Scientist: The target is a bacterial DUF5655 domain-containing protein, with this sequence: MAVDPDHGVEEFFDGSTEGLALYNAVAEAIAGIGAASVRVSKSQIAFRRGRGFAYVWRPGRYVDSQVAAVLSFPLPRHVDSSRFKEVAHPAESVWMHHIELRDVADVDAEVRSWLTEAFNNAD

The starting binder is an antibody Fv: VH: QVQLVQSGAEVKKPGASVKVSCKASGYFFSSYAMNWVRQAPGQGLEWMGWIKAYFSATNYAQKVQGRVTMTADTSTSTAYMDLRSLRSDDTAVYYCARALGIDEDDGMAVWGQGTTVTVSS VL: DIVMTQTPLSLSVTPGQPASISCKSSQSLVDPNGDNLLYWYLQKPGQPPQLLIYKASNRFSGVPDRFSGSGSGTDFTLKISRVEAEDVGIYYCMQDLSDDDTFGQGTKVEIK

Predicted structure:
């Protein structure tokens, strides 16, 4: 049995070609920012640079939601934007921002800017 | 020093509800999954579910689905497990247990001291 | 659900002698990252469980090196090279691959 994180991502999104397409858009954006590793768990996919700086998950597996994928990322400040479904404050210097993804075009320059900040803060 | 401190023992009648608290310290509370595990007298361990506070996401064991609600208050770093429609076979020690790592939602690295819930008529 | 089967269910061990506990799962515990999501816990009398071994073979922080885990896929073993009085209690294996975590029945280890 071969171990393959890419097949793990496909299995994570089994039954959701939309979710997989959204994930791939995020992965492509992150590849343009810098080198990151991917870890697939049962509830999330983490992009890591030593530690996790971006997370993709399927809300419909855990809450009643039609959203195919959510992008979450920690920043050291609260960013005000109508694009965030929620901003949680899990630790004194950590604000976890959550964006519901509905179209690959949602992964735009603004989102790439936030991901760049999260990537740089993970160093 | 990571610590999980749970609320005190409860005695309940069948049909009632119980809410057990688990206050966390020494780590980024919302970044780890918090598991709940119970142990009936003289029995083994039974996983009840987990909560990830930063997603507001929960996953409940099938056996307790529909009777359990897990919540978290990030401002106080406290997780809660609410079990409803109690039966005598819910008599157990209830443990909270933090996941192994931030980027993983598996394993149970740190355990609370346990809360005894007794359900008797 | 993934069924976890431990053997033996009870062990009586002379101090200083080895002990071995088997855990078998009804399906492979290998995750997409190549990890075996198999965990060993010890519950000493009157205490909450404590983690001994994570991902089949890794000792958790502070666990003495007389404890070792091995195995992959469906067959796993916990070994104690020399049992000490403080090792008495109930040992549980657990899988964390599926959405419903499941434990083995437990193995009681006592000193004779």
């Amino acid at each position: 049995m071969a171990v393959d994180p890419d097949h793990g991502v496909e299995e994570f999104f089994d039954g959701s070609t939309e979710g997989l397409a959204l994930y791939n858009a995020v992965a492509e954006a992150i590849a343009g920012i810098g080198a990151a590793s991917v870890r697939v768990s049962k509830s999330q996919i983490a992009f890591r640079r030593g530690r996790g700086f971006a997370y993709v998950w399927r809300p419909g597996r855990y809450v009643d939601s039609q959203v195919a994928a959510v992008l979450s990322f920690p920043l050291p400040r609260h960013v005000d934007s109508s694009r965030f479904k929620e901003v949680a404050h899990p630790a004194e210097s950590v604000w976890m921002h959550h964006i519901e993804l509905r179209d690959v075009a949602d992964v735009d320059a603004e989102v790439r800017s936030w991901l760049t900040e999260a990537f740089n803060n993970a160093d | 020093q990571v610590q999980l401190v749970q609320s005190g023992a409860e005695v309940k009648k069948p049909g009632a509800s119980v809410k057990v608290s688990c206050k966390a310290s020494g780590y980024f509370f919302s970044s780890y999954a918090m598991n709940w595990v119970r142990q009936a007298p003289g029995q083994g361990l039974e996983w009840m579910g987990w909560i990830k506070a930063y997603f507001s996401a929960t996953n409940y064991a099938q056996k307790v689905q529909g009777r359990v609600t897990m919540t978290a208050d990030t401002s106080t770093s406290t997780a809660y497990m609410d079990l409803r429609s109690l039966r005598s076979d819910d008599t157990a020690v209830y443990y909270c247990a933090r996941a192994l790592g931030i980027d993983e939602d598996d394993g149970m690295a740190v355990w609370g001291q346990g809360t005894t819930v007794t359900v008797s008529s | 659900d993934i069924v976890m089967t431990q053997t033996p269910l009870s062990l009586s061990v002379t101090p200083g002698q080895p002990a071995s506990i088997s855990c078998k799962s009804s399906q492979s515990l290998v995750d997409p990252n190549g990890d075996n999501l198999l965990y060993w816990y010890l519950q000493k009398p009157g205490q909450p469980p404590q983690l001994l071994i994570y991902k089949a073979s890794n000792r958790f922080s502070g666990v003495p090196d007389r404890f070792s885990g091995s195995g992959s896929g469906t067959d796993f073993t916990l070994k104690i090279s020399r049992v000490e009085a403080e090792d008495v209690g109930i040992y549980y294996c657990m899988q964390d691959l599926s959405d419903d975590d499941t434990f083995g029945q437990g193995t009681k280890v006592e000193i004779k």

Where does it sit?

Colleague: Across several strands and loops, covering the target's basic Arg39, Lys42, Arg48 and Arg61, aromatic Trp57 and Tyr62, and nonpolar Pro90, Ala91 and Met96. H: and L: mark the antibody's heavy and light chains, each numbered sequentially; unprefixed residues are the target's. All structures and binding outcomes here are predictions, with no measurements behind them.

Scientist: H:Phe55 rests against Trp57 and His98. Which way does H:F55Y move binding?

Colleague: Neither way, by prediction, so the start remains our baseline. Tyrosine keeps Trp57 and trades His98 for Pro59 and Val70, perhaps an even exchange.

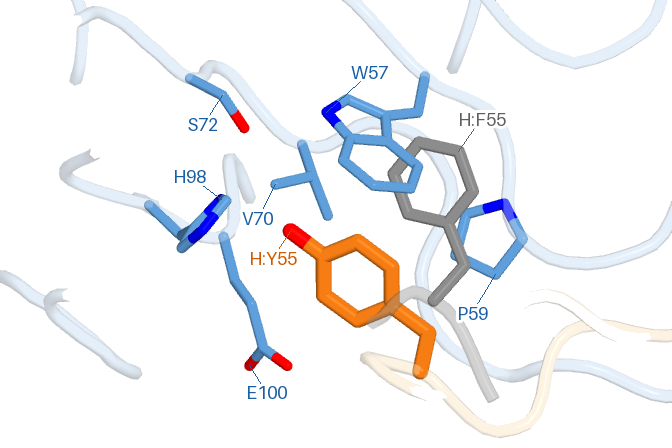
H:F55Y near Trp57, Pro59, Val70 and His98, with the old side chain gray, the new one orange and target residues blue. In every panel, a dashed line is a polar contact in that particular model; only those that persist from model to model count as bonds in the text.

Scientist: H:Phe28 touches Ala91. Is H:F28T a stronger or weaker binder than the baseline?

Colleague: Stronger in the model, and it becomes the baseline. Threonine contacts both Pro90 and Ala91, and the H:Ile102 backbone gains a hydrogen bond to Gln44. A compact side chain may fit this target loop more easily.

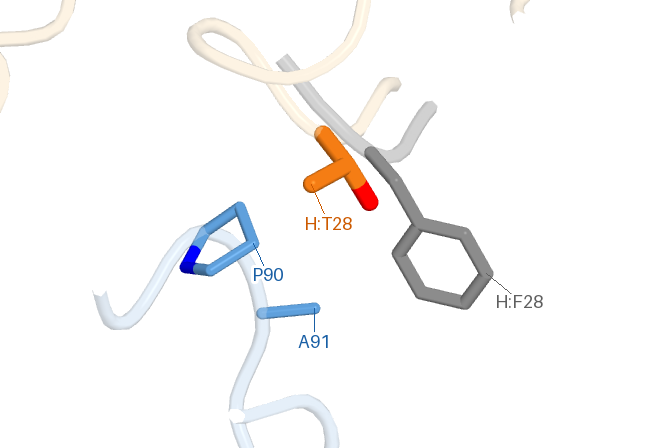
H:F28T beside Pro90 and Ala91.

Scientist: L:Pro32 sits against Gly8 and Val40. Is L:P32W a gain-of-binding swap?

Colleague: No, it is predicted to lose binding. Tryptophan spreads along the target's N-terminal stretch and hydrogen-bonds to Glu11 and the Asp4 backbone, but leaves Val40. Those additions may not replace proline's snug fit and rigidity.

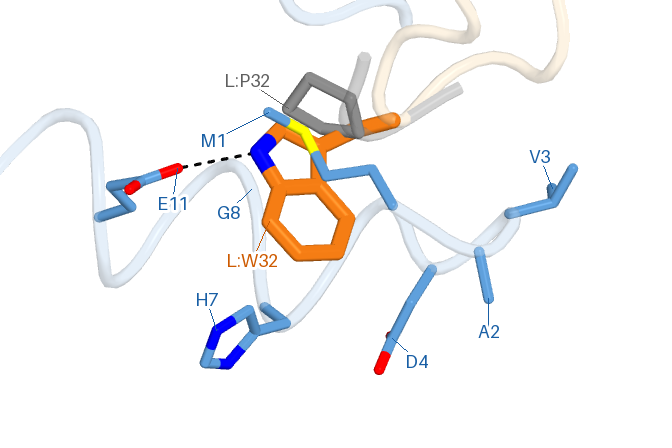
L:P32W with Met1, Asp4, His7, Gly8 and Glu11.

Scientist: L:Asn33 leans on Arg39 and hydrogen-bonds to the Val40 backbone. Where does L:N33L take binding?

Colleague: Downward: predicted binding deteriorates. Leucine only grazes Val3 and Val40, and contacts rearrange elsewhere, with H:Thr28 losing its packing. The likely cost is the hydrogen bond, which a hydrocarbon side chain cannot make.

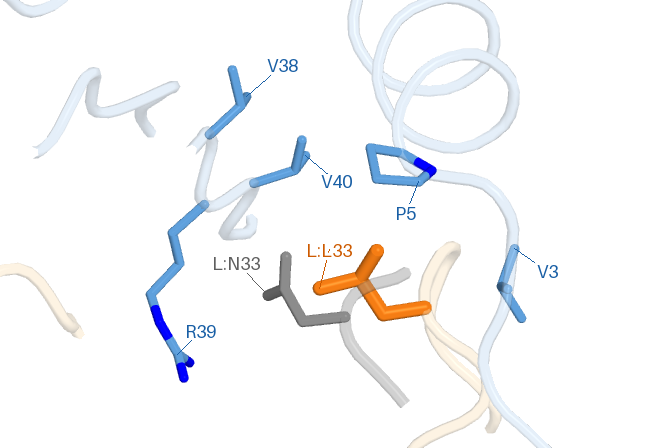
L:N33L near Val3, Arg39 and Val40.

Scientist: H:Asp103 forms a salt bridge with Arg48 and hydrogen-bonds to Tyr55 and the Gly52 backbone. Is H:D103M stronger or weaker?

Colleague: Stronger, as computed, and it joins the baseline. Methionine lies against Pro90 and Met96, its backbone bonds to Gln44, and H:Glu104 takes over Arg48. The design probably benefits from covering a nonpolar patch while keeping that arginine paired.

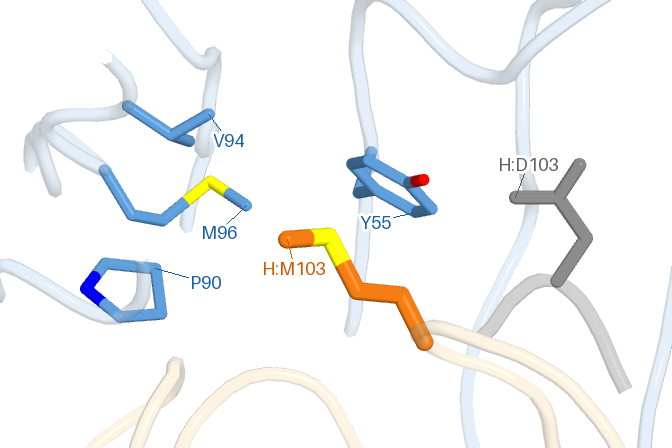
H:D103M among Tyr55, Pro90, Val94 and Met96.

Scientist: Back to L:Pro32, on Gly8 and Val40. Does L:P32V count as a gain?

Colleague: No, it loses modelled binding. Valine touches the same two residues, so contacts don't explain the drop. Proline's restraint on the backbone may matter.

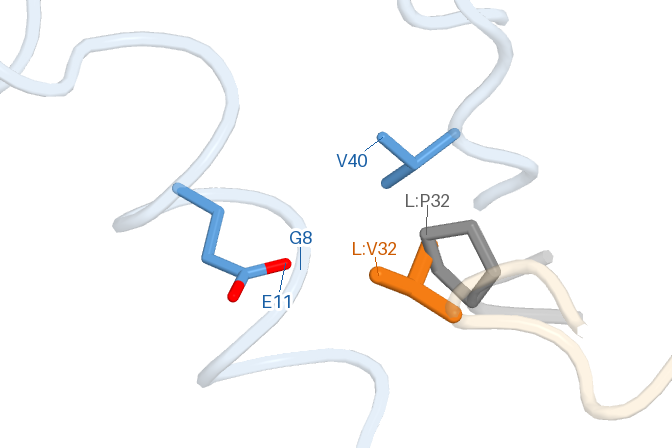
L:P32V beside Gly8, Glu11 and Val40.

Scientist: H:Thr28 now touches Ala91, while H:Phe55 nestles among Gln44, Tyr55, Trp57, Ser72, Met96 and His98. In which direction does H:T28F/H:F55Y shift binding?

Colleague: No real change is predicted, and the baseline stays. H:Phe28 meets Ala91 and Glu92. H:Tyr55 keeps Trp57 and His98 and hydrogen-bonds to Gln44, which loses its bond to H:Lys52. Gains and losses may cancel, though the two swaps can't be separated here.

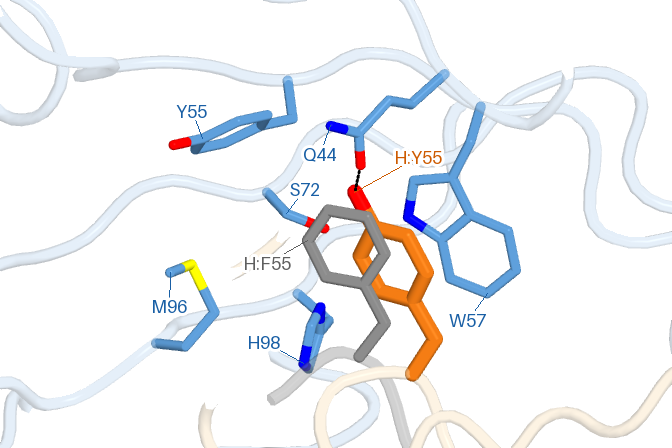
H:F55Y with Gln44, Trp57 and His98.

Scientist: H:Ser31 only brushes Pro90 and Ala91, and H:Phe55 fills that same pocket. Is H:S31E/H:F55Y stronger or weaker?

Colleague: This candidate is predicted to be weaker. Glutamate contacts Ala88, Pro90 and Met96 and hydrogen-bonds to His98, while tyrosine keeps Trp57 but moves toward Pro59, Val70, Lys85 and Glu100. The antibody shifts, and H:Lys52 loses Gln44. The new seating apparently suits the site less well.

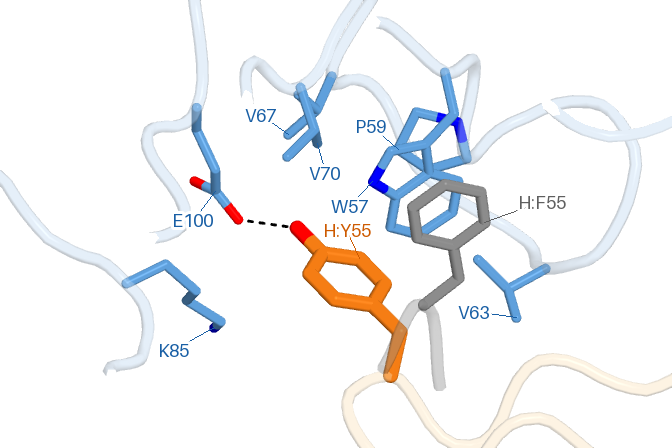
H:F55Y near Trp57, Pro59, Val70, Lys85 and Glu100.

Scientist: H:Ser31 still skims Pro90 and Ala91, and L:Val30 hardly reaches Met1. Is H:S31E/L:V30L a gain-of-binding candidate?

Colleague: Yes, it gains predicted binding, and both swaps enter the baseline. Glutamate settles onto Pro90 and Ala91, and leucine onto Val3. Longer side chains plausibly close gaps at the rim, but neither swap can take sole credit.

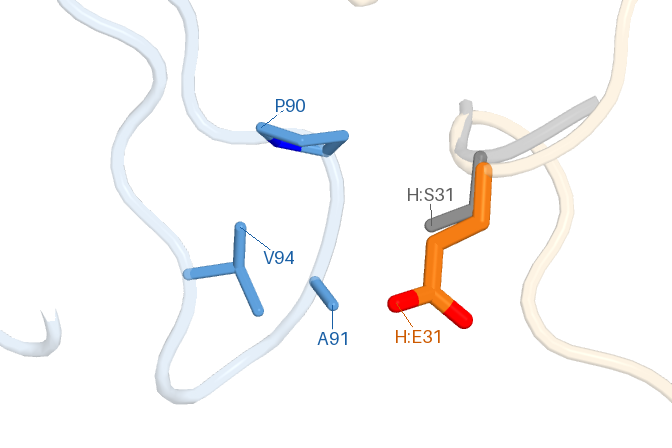
H:S31E beside Pro90, Ala91 and Val94.

Scientist: H:Ser30 rests on Pro90. Which way does binding go with H:S30T?

Colleague: Sharply downward in the prediction. Threonine keeps Pro90 and adds a hydrogen bond to its backbone, so local contacts don't explain it. Elsewhere, Arg61 loses its hydrogen bond with H:Asn59 and its salt bridge with L:Asp100, which may contribute.

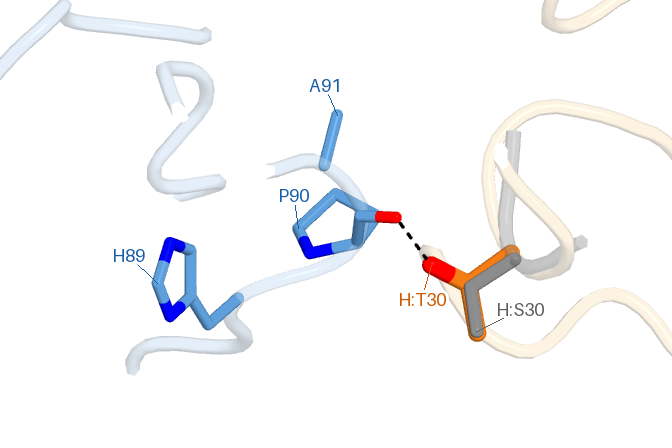
H:S30T with His89, Pro90 and Ala91.

Scientist: Is L:P32S, replacing the proline on Gly8 and Val40, stronger or weaker?

Colleague: Much weaker, as modelled. Serine scarcely reaches either residue, and heavy-chain contacts with Arg61, Tyr62 and Met96 disappear. A looser loop may unsettle the wider interface.

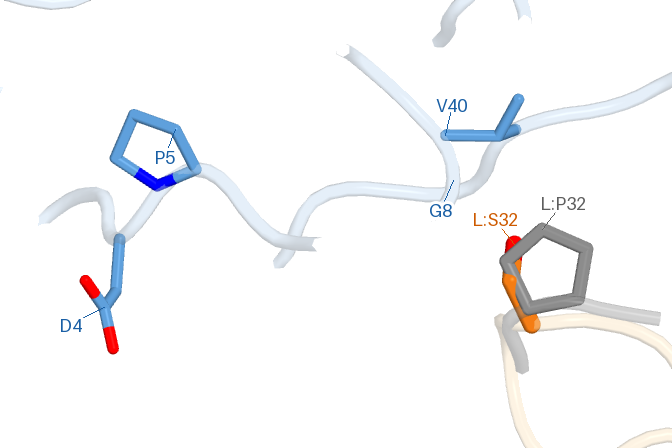
L:P32S near Asp4, Pro5, Gly8 and Val40.

Scientist: H:Trp50 lies against Ser43 and Tyr62, and H:Glu104 pairs with Arg48. Should H:W50G/H:E104D be considered a gain?

Colleague: No, a large loss of binding is predicted. Glycine makes no lasting contact, and the shorter aspartate loses the salt bridge and just grazes Gln44. H:Phe55 also lets go of Met96 and His98. The missing ring, the reduced reach or both could be responsible.

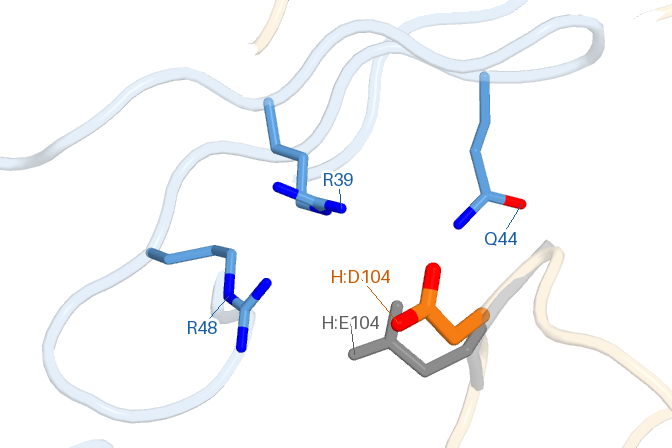
H:E104D with Arg39, Gln44 and Arg48.

Scientist: What direction does binding take with L:P32Q, again at the Gly8 and Val40 contact?

Colleague: Steeply downward, by prediction. Glutamine keeps both neighbours, but heavy-chain contacts with Gln44, Pro90 and Ala91 are lost. As with the other replacements, I suspect the loop needs proline's ring to hold its shape.

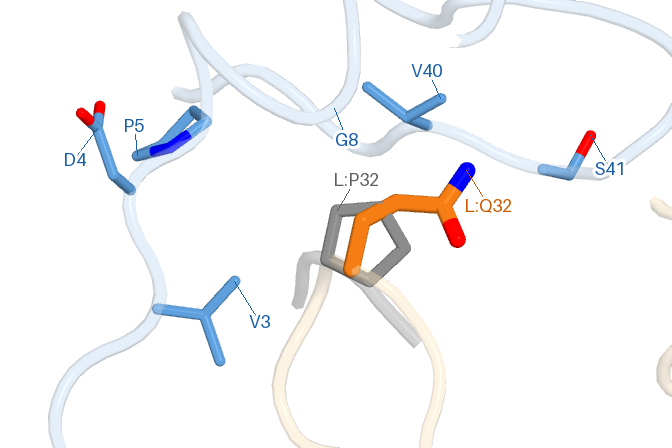
L:P32Q near Asp4, Gly8, Val40 and Ser41.

Scientist: H:Phe55 still touches Gln44, Tyr55, Trp57, Ser72, Met96 and His98. Is H:F55Y alone stronger or weaker than this baseline?

Colleague: Far weaker in the model. Tyrosine retains only Trp57 and His98, while H:Lys52 loses Gln44, H:Tyr54 loses Pro90 and H:Glu31 loses Ala91. The same swap is neutral in the starting design, so room for the hydroxyl probably depends on the surrounding residues.

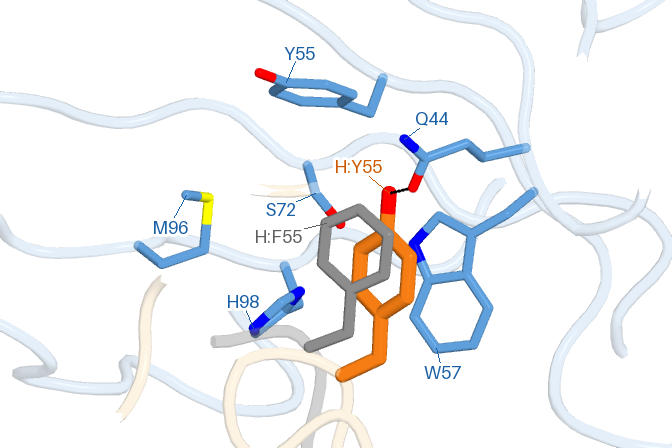
H:F55Y among Gln44, Tyr55, Trp57, Ser72, Met96 and His98.

Scientist: Which candidate is best overall?

Colleague: H:F28T/H:S31E/H:D103M/L:V30L. It is predicted to bind far better than the start, with a confidently modelled interface. Its sequence is: VH: QVQLVQSGAEVKKPGASVKVSCKASGYTFSEYAMNWVRQAPGQGLEWMGWIKAYFSATNYAQKVQGRVTMTADTSTSTAYMDLRSLRSDDTAVYYCARALGIMEDDGMAVWGQGTTVTVSS VL: DIVMTQTPLSLSVTPGQPASISCKSSQSLLDPNGDNLLYWYLQKPGQPPQLLIYKASNRFSGVPDRFSGSGSGTDFTLKISRVEAEDVGIYYCMQDLSDDDTFGQGTKVEIK

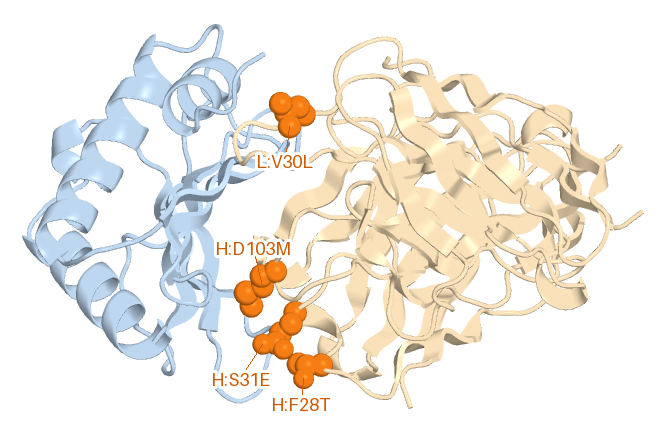
The whole final complex, with the target pale blue, the binder pale orange and side chains that differ from the start as orange spheres.

Scientist: So what does this target want from a binder?

Colleague: The predictions favor acidic side chains facing its basic ones: L:Asp35 at Arg39, L:Asp96 and L:Asp101 at Lys42, L:Asp99 and L:Asp100 at Arg61, and H:Glu104 at Arg48. Polar H:Lys52 and H:Asp105 supply hydrogen bonds between Ser41 and Gln44. Most of that rests on modelled contacts alone.

The swaps favor packing around Pro90 and Ala91, with nonpolar H:Met103 and compact H:Thr28, plus the longer H:Glu31 and L:Leu30 together at the rim. They also favor keeping H:Phe55 in the Trp57 pocket, rigid L:Pro32 on Gly8 and Val40, hydrogen-bonding L:Asn33 and small H:Ser30.

They argue against replacing that proline, putting leucine at L:33 or threonine at H:30, adding a hydroxyl to H:Phe55 in this design, or shrinking H:Trp50 and H:Glu104 together. Extra local contacts appear to help only when the rest of the interface can accommodate them.